Substitutions in a minibinder against small nuclear ribonucleoprotein F

A phenylalanine on a beta strand marks this site on small nuclear ribonucleoprotein F, a component of the spliceosome. The binder is a 92-residue miniprotein. All structures and binding effects here are computed, not measured, and may be mistaken.

Target sequence: MSKIEALAPKPFLYDLKGKKIAVRLKWGGMEYRGILASVDSYMNLQLAATEEWIDGANKGPLGEVLIRCNNVLFVRGIDDEQQQSQQQQQE

Starting binder: PSAEEKVEALARKVAEKYAEEKKLYLFMIEAYDEEEDKILHLFIKALRDENGEISLKLIYGVAKPDKPEDIEERELTESQLEVIAKAVEALN

Computed backbone of the complex, before any changes:
């Protein structure tokens, strides 16, 4: 029985608000790295200060980006605070 | 193998492709169940440790199309698991 099942998907995303994250899309080799400004009730993501990465190459800044949830493959944190969340899950 | 075991194997392949060490990932997969008119969700929480070993936690959910934001965590039927497995396989 796993002890790390406490975080539902929305709390995971809400914990990342205001932090720099990476969002990978399901296709195109596209990844967006920026500050998670908001998460709506459909789990659509609004990023600020966003940079576009395609096939591992930084294509430059885009500013504000709205990413529809159905296009998202994964979300992860980029900062030290993500490591703190990982430590809490091990408890 | 059962449909659940198939989903777990496919989820592991996806996580192995993308997960970096010591980072917690949330993968978000959805598929449509035409038989019951439901949106199926699979959320994969993945952590790769320092030895390269991947821990997975799979969370299944269902939502109605007219309220897709209201995702209810629940077990999926064998048929629904086959539908979501196909969606996960398409991500390779």
């Amino acid at each position: 029985m796993s002890k790390i099942e406490a975080l539902a998907p929305k709390p995971f995303l809400y914990d990342l608000k205001g932090k720099k994250i990476a969002v990978r899309l399901k296709w195109g080799g596209m990844e967006y790295r920026g500050i998670l400004a908001s998460v709506d009730s459909y789990m659509n993501l609004q990023l600020a200060a966003t940079e576009e990465w395609i096939d591992g190459a930084n294509k430059g800044p885009l500013g504000e980006v709205l990413i529809r949830c159905n296009n998202v493959l994964f979300v992860r944190g980029i900062d030290d605070e993500q490591q703190q969340s990982q430590q809490q899950q091990q408890e | 193998p059962s449909a659940e075991e198939k989903v777990e194997a496919l989820a592991r392949k996806v996580a192995e492709k993308y997960a970096e060490e010591k980072k917690l990932y949330l993968f978000m997969i959805e598929a449509y169940d035409e038989e019951e008119d439901k949106i199926l969700h699979l959320f994969i929480k993945a952590l790769r440790d320092e030895n390269g070993e991947i821990s997975l936690k799979l969370i299944y959910g269902v939502a109605k199309p007219d309220k897709p934001e209201d995702i209810e965590e629940r077990e999926l039927t064998e048929s629904q698991l086959e539908v979501i497995a196909k969606a996960v396989e398409a991500l390779n």

Each mutant is built on, and compared with, the best design so far, called the template.

Problem: Binder Y18, in the first helix, rests on target L73 and F74, while loop residue K22 has no stable contact. What verdict would you give Y18L with K22S?

Solution: Unfavourable; predicted binding goes down. The mutant cannot be placed reliably on the target, so the cause stays open.

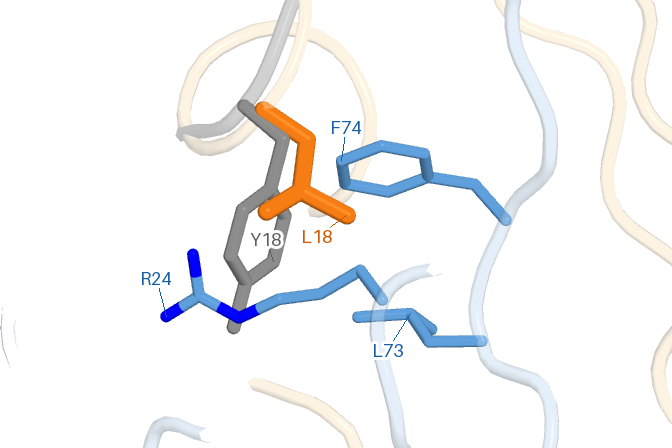
Y18L overlaid on the template's pose, with the old side chain gray, the new one orange and target R24, L73 and F74 blue. The close-ups each come from a single predicted structure, whose polar contacts are dashed; some don't hold up in repeat predictions, and the text doesn't count them.

Problem: Binder F43, on the second strand, touches target P9 and M43. Does F43W, with K22P in the loop, favour binding or disfavour it?

Solution: The prediction strongly favours it, and both substitutions enter the template. W43 lies against target P9 and P22 has no steady partner, so contacts do not explain the gain. A broader ring or a stiffer loop might contribute.

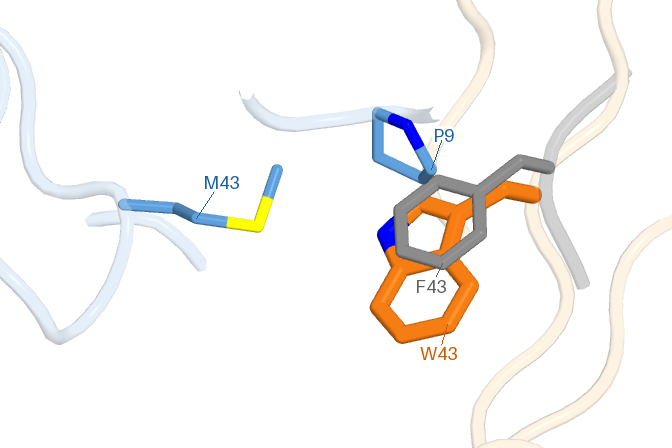
F43W beside target P9 and M43.

Problem: Binder Y25, on the first strand, lies against target F74 and R76. Is the Y25L mutant a better binder than the template?

Solution: No, it is predicted to be far poorer. No dependable pose emerges, but leucine probably cannot replace a flat ring against phenylalanine and arginine.

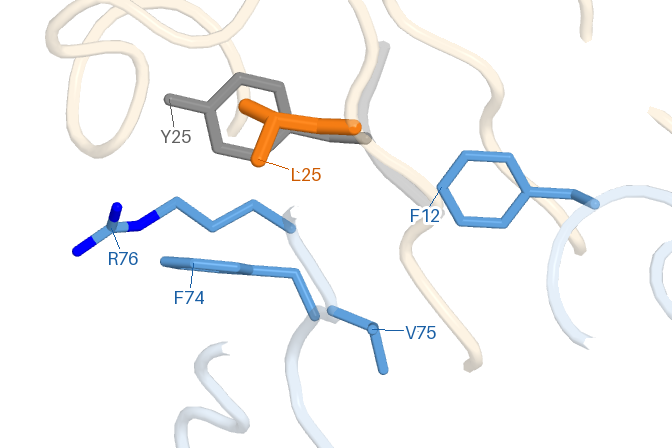
Y25L with target F12, F74, V75 and R76.

Problem: What would you expect if Y25Q replaced that same ring with an amide?

Solution: Expect much weaker binding. Q25 still reaches target F74 and R76, and binder K23 gains a salt bridge to target D79, though binder K45 loses a hydrogen bond to the target backbone. Both replacements suggest that the aromatic ring matters.

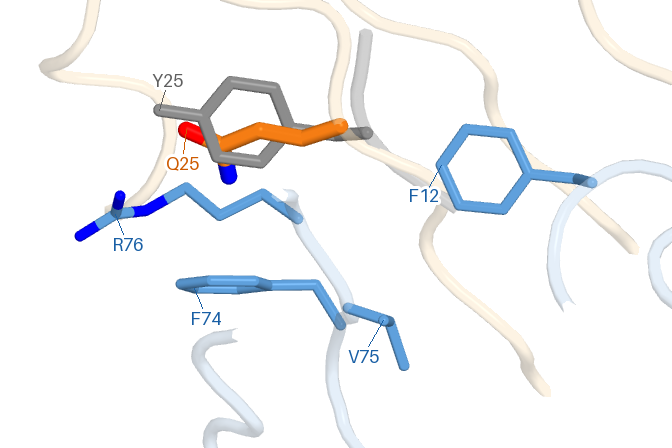
Y25Q with target F12, F74, V75 and R76.

Problem: Binder K23, on the first strand, sits near the positive charge of target R76. What is your verdict on K23G?

Solution: Very favourable; computed binding rises sharply, and K23G is carried forward. Glycine makes no lasting contact, so the benefit likely comes from removing charge repulsion, perhaps helped by a freer backbone.

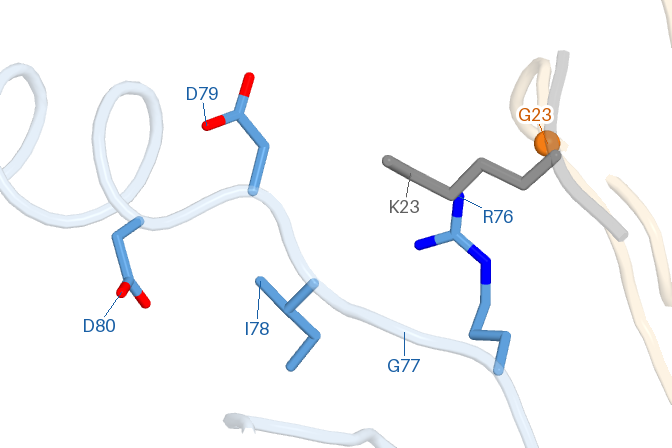
K23G near target R76 through D80.

Problem: Binder F27, on the first strand, contacts target L73 and F74, and binder L91, in the second helix, also meets that leucine. Does F27Y with L91K favour binding or disfavour it?

Solution: It heavily disfavours modelled binding. Y27 keeps only target F74, K91 approaches the like charge of target K26, and binder E30 loses its salt bridge to that lysine. The added hydroxyl, the repulsion or both could be responsible.

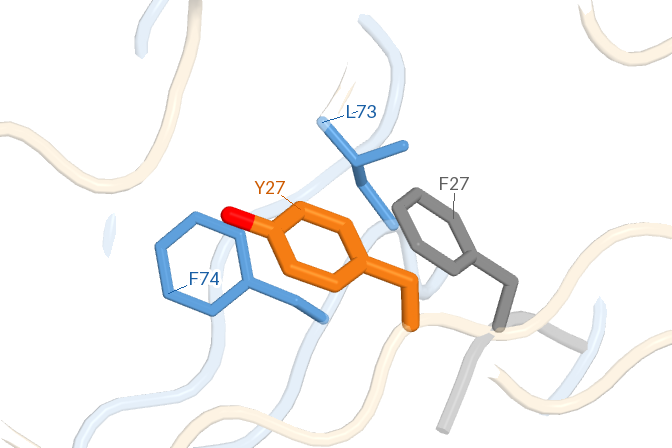
F27Y beside target L73 and F74.

Problem: On the binder's first strand, F27 covers target L73 and F74, and E30 pairs with target K26. Does F27S with E30Q make a better binder?

Solution: No, a far poorer one by prediction. S27 touches target F74 and hydrogen-bonds to the backbone of target L73, but the salt bridge goes, as do binder M28's backbone bonds to target K26 and L73. Losing ring and charge together may loosen the strand pairing.

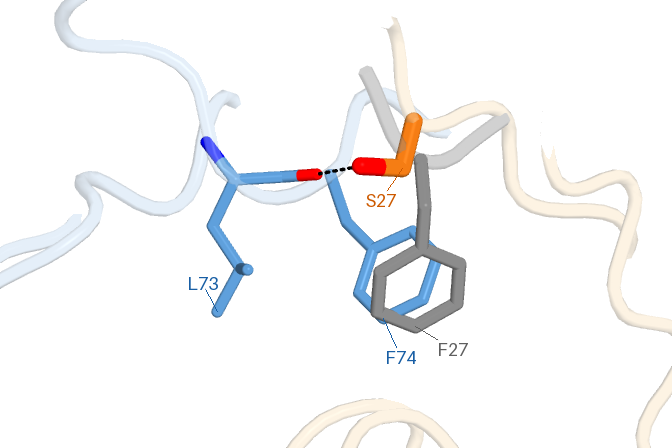
F27S beside target L73 and F74.

Problem: Binder loop residue E69 leans on target Y42, while E73, also in a loop, grazes target L7 and A8. What would you expect from E69M with E73A?

Solution: Expect weaker binding. M69 adds target M43 and A73 brushes target I4, but binder W43 parts from target M43, and binder L26 from target L13. The new contact may come at the expense of existing packing.

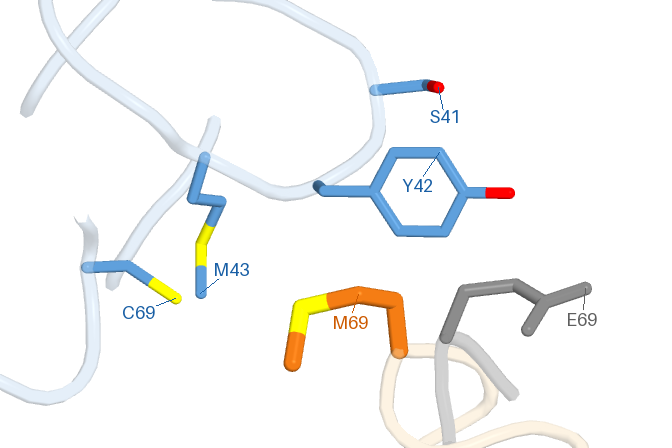
E69M with target S41, Y42, M43 and C69, the template overlaid on the mutant's pose.

Problem: Binder K45, on the second strand, only skims target F12. How would you judge K45F?

Solution: Favourable; predicted binding goes up, and F45 joins the template. The ring settles against target L7, A8, P9 and F12, a nonpolar patch that plausibly suits it better than a charged lysine. Binder K57 also gains hydrogen bonds to the backbone of target E5 and L7.

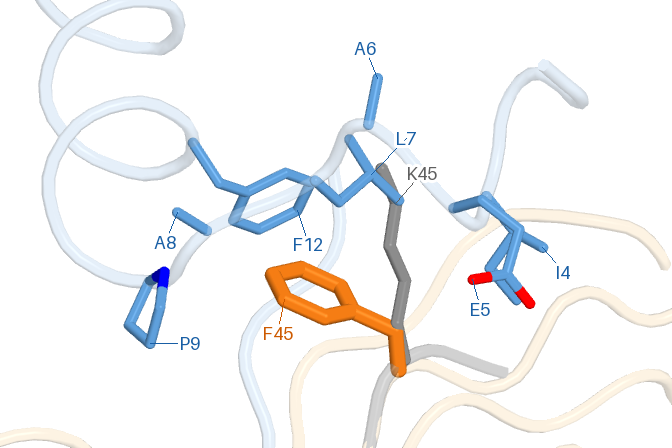
K45F with target I4 through P9 and F12.

Problem: Does F27E, replacing the binder ring that lies on target L73 and F74, favour binding or disfavour it?

Solution: The calculation strongly disfavours it and gives no trustworthy pose. Burying a carboxylate against nonpolar side chains is probably costly. Here position 27 changes alone, which supports its part in the earlier paired losses.

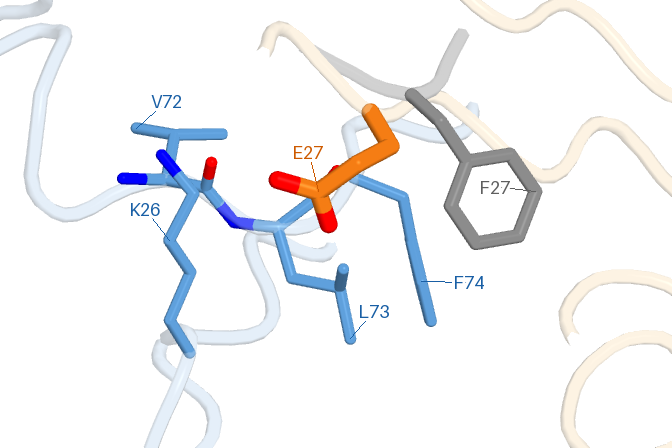
F27E overlaid on the template's pose, with target K26, V72, L73 and F74.

Problem: Binder M28, on the first strand, touches target L13, M43 and V72, while I44, on the second, has no regular partner. Does M28F with I44F outdo the template?

Solution: No, they are predicted to be on par, so the template stays. F28 trades target L13 for V75 and keeps the backbone bonds to target K26 and L73, which may matter more than the side chain. F44 makes no steady contact.

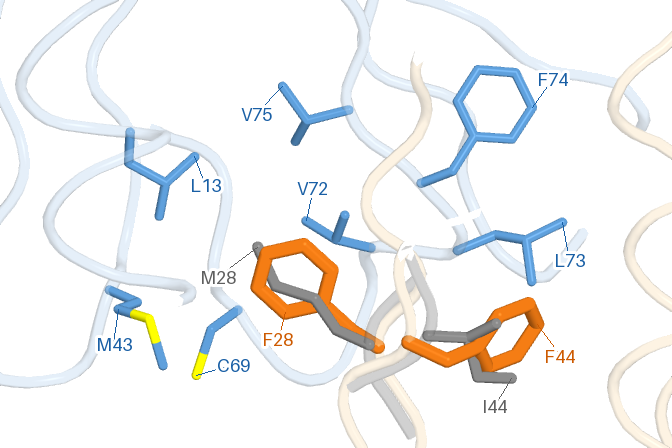
M28F and I44F, with target residues including L13, M43, V72 and V75.

Problem: Binder L56, on the third strand, hardly reaches target I4. What would you expect from L56V?

Solution: Expect roughly unchanged binding, with the template kept. Valine makes the same glancing contact, apparently too marginal to matter.

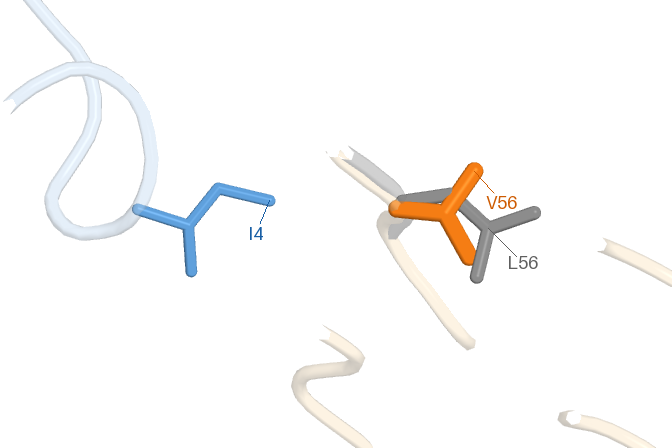
L56V near target I4.

Problem: Binder K57, on the third strand, touches target I4 and E5 and bonds to the target backbone, while loop residue E73 now lacks a steady partner. What verdict fits K57E with E73H?

Solution: Neutral; computed binding is flat, and neither is kept. E57 retains only target I4, while H73 meets target P9. The effects could cancel, or both could be small.

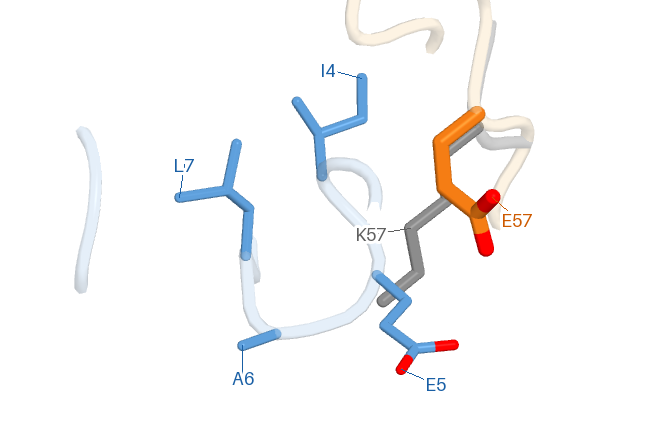
K57E with target I4, E5, A6 and L7.

Problem: Does K57E alone, removing the lysine that bonds to the backbone of target E5 and L7, favour binding or disfavour it?

Solution: Neither, the prediction suggests, and the template stands. E57 has no persistent contact, so those hydrogen bonds seem worth little, perhaps because water competes for them.

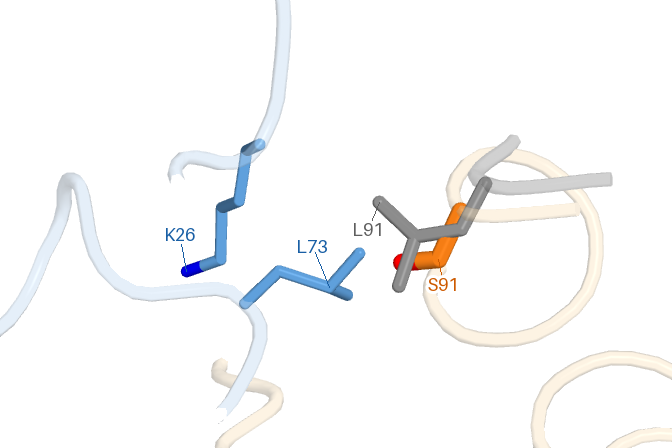
L91S near target K26 and L73.

Problem: Binder L91, in the second helix, rests on target K26 and L73. Is L91S better than the template?

Solution: No, modelled binding is about level, and leucine stays. Serine only brushes target L73, suggesting that this packing is dispensable.

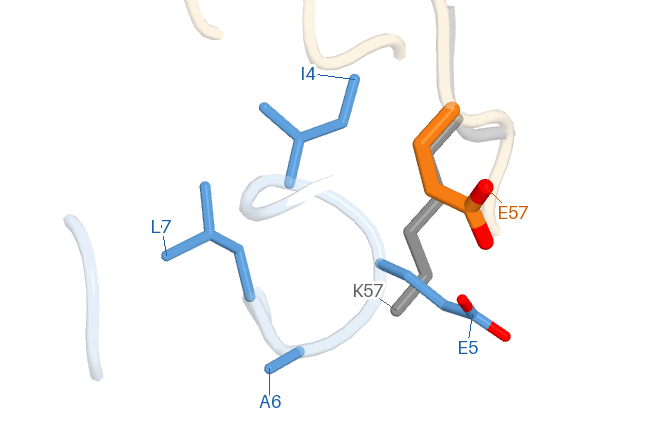
K57E alone, with target I4, E5, A6 and L7.

Problem: Binder Y18, in the first helix, now lies against target R24, L73 and F74. What would you expect from Y18D?

Solution: Expect little change in binding, so the template is retained. D18 touches only target L73. The ring appears optional in this template, which cautions against blaming Y18L alone for the earlier paired loss.

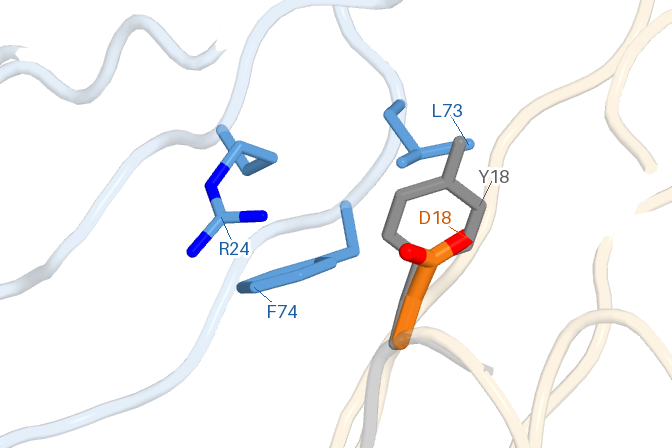
Y18D with target R24, L73 and F74.

Problem: The side chain of binder M28 sits among target L13, M43 and V72. What verdict would you give M28A?

Solution: Neutral; predicted binding holds, and methionine remains. A28 loses that packing but keeps its backbone bonds to target K26 and L73, while binder E69 gains a hydrogen bond to target Y42. As with phenylalanine, the backbone seems to be what counts.

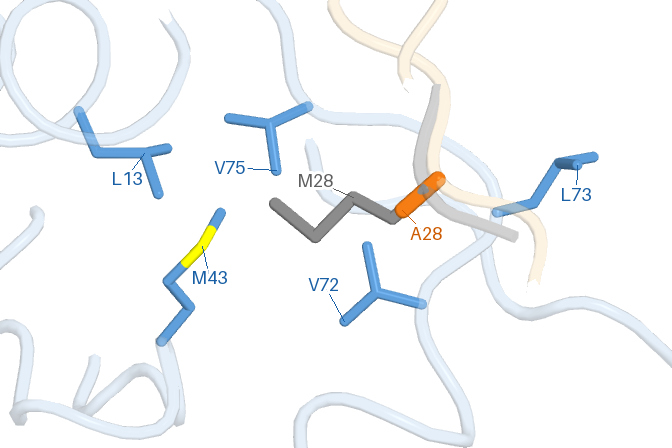
M28A with target L13, M43, V72, L73 and V75.

The best design carries K22P, K23G, F43W and K45F, and is predicted to bind far better than the start, with a confidently modelled interface.

Final binder: PSAEEKVEALARKVAEKYAEEPGLYLFMIEAYDEEEDKILHLWIFALRDENGEISLKLIYGVAKPDKPEDIEERELTESQLEVIAKAVEALN

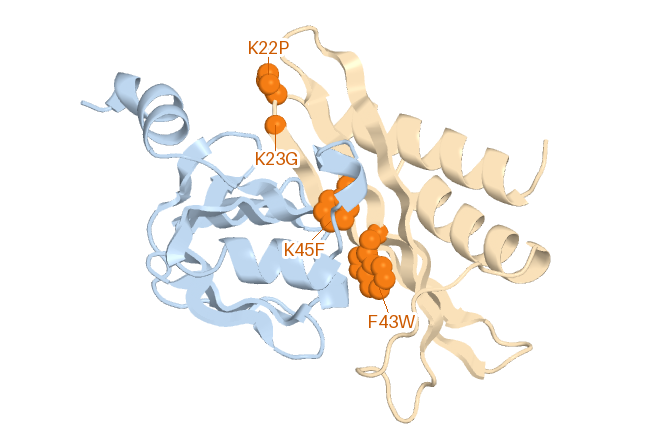
The final complex, with the target pale blue, the binder pale orange and side chains that differ from the start as orange spheres.

The predictions favour a binder strand whose backbone pairs, at positions 26 and 28, with target V75 and L73. That strand needs its aromatic side chains: Y25 against target F74 and R76, and F27 against target L73 and F74. Beside it, binder L26, W43 and F45 provide nonpolar cover around target P9 and F12, although the benefit of W43 is never separated from that of P22. Binder positions 18, 28, 56, 57 and 91 each tolerate some side-chain change.

They disfavour losing the ring at binder position 25, adding polarity or charge at 27, and placing a positive charge beside target R76 or, less certainly, target K26.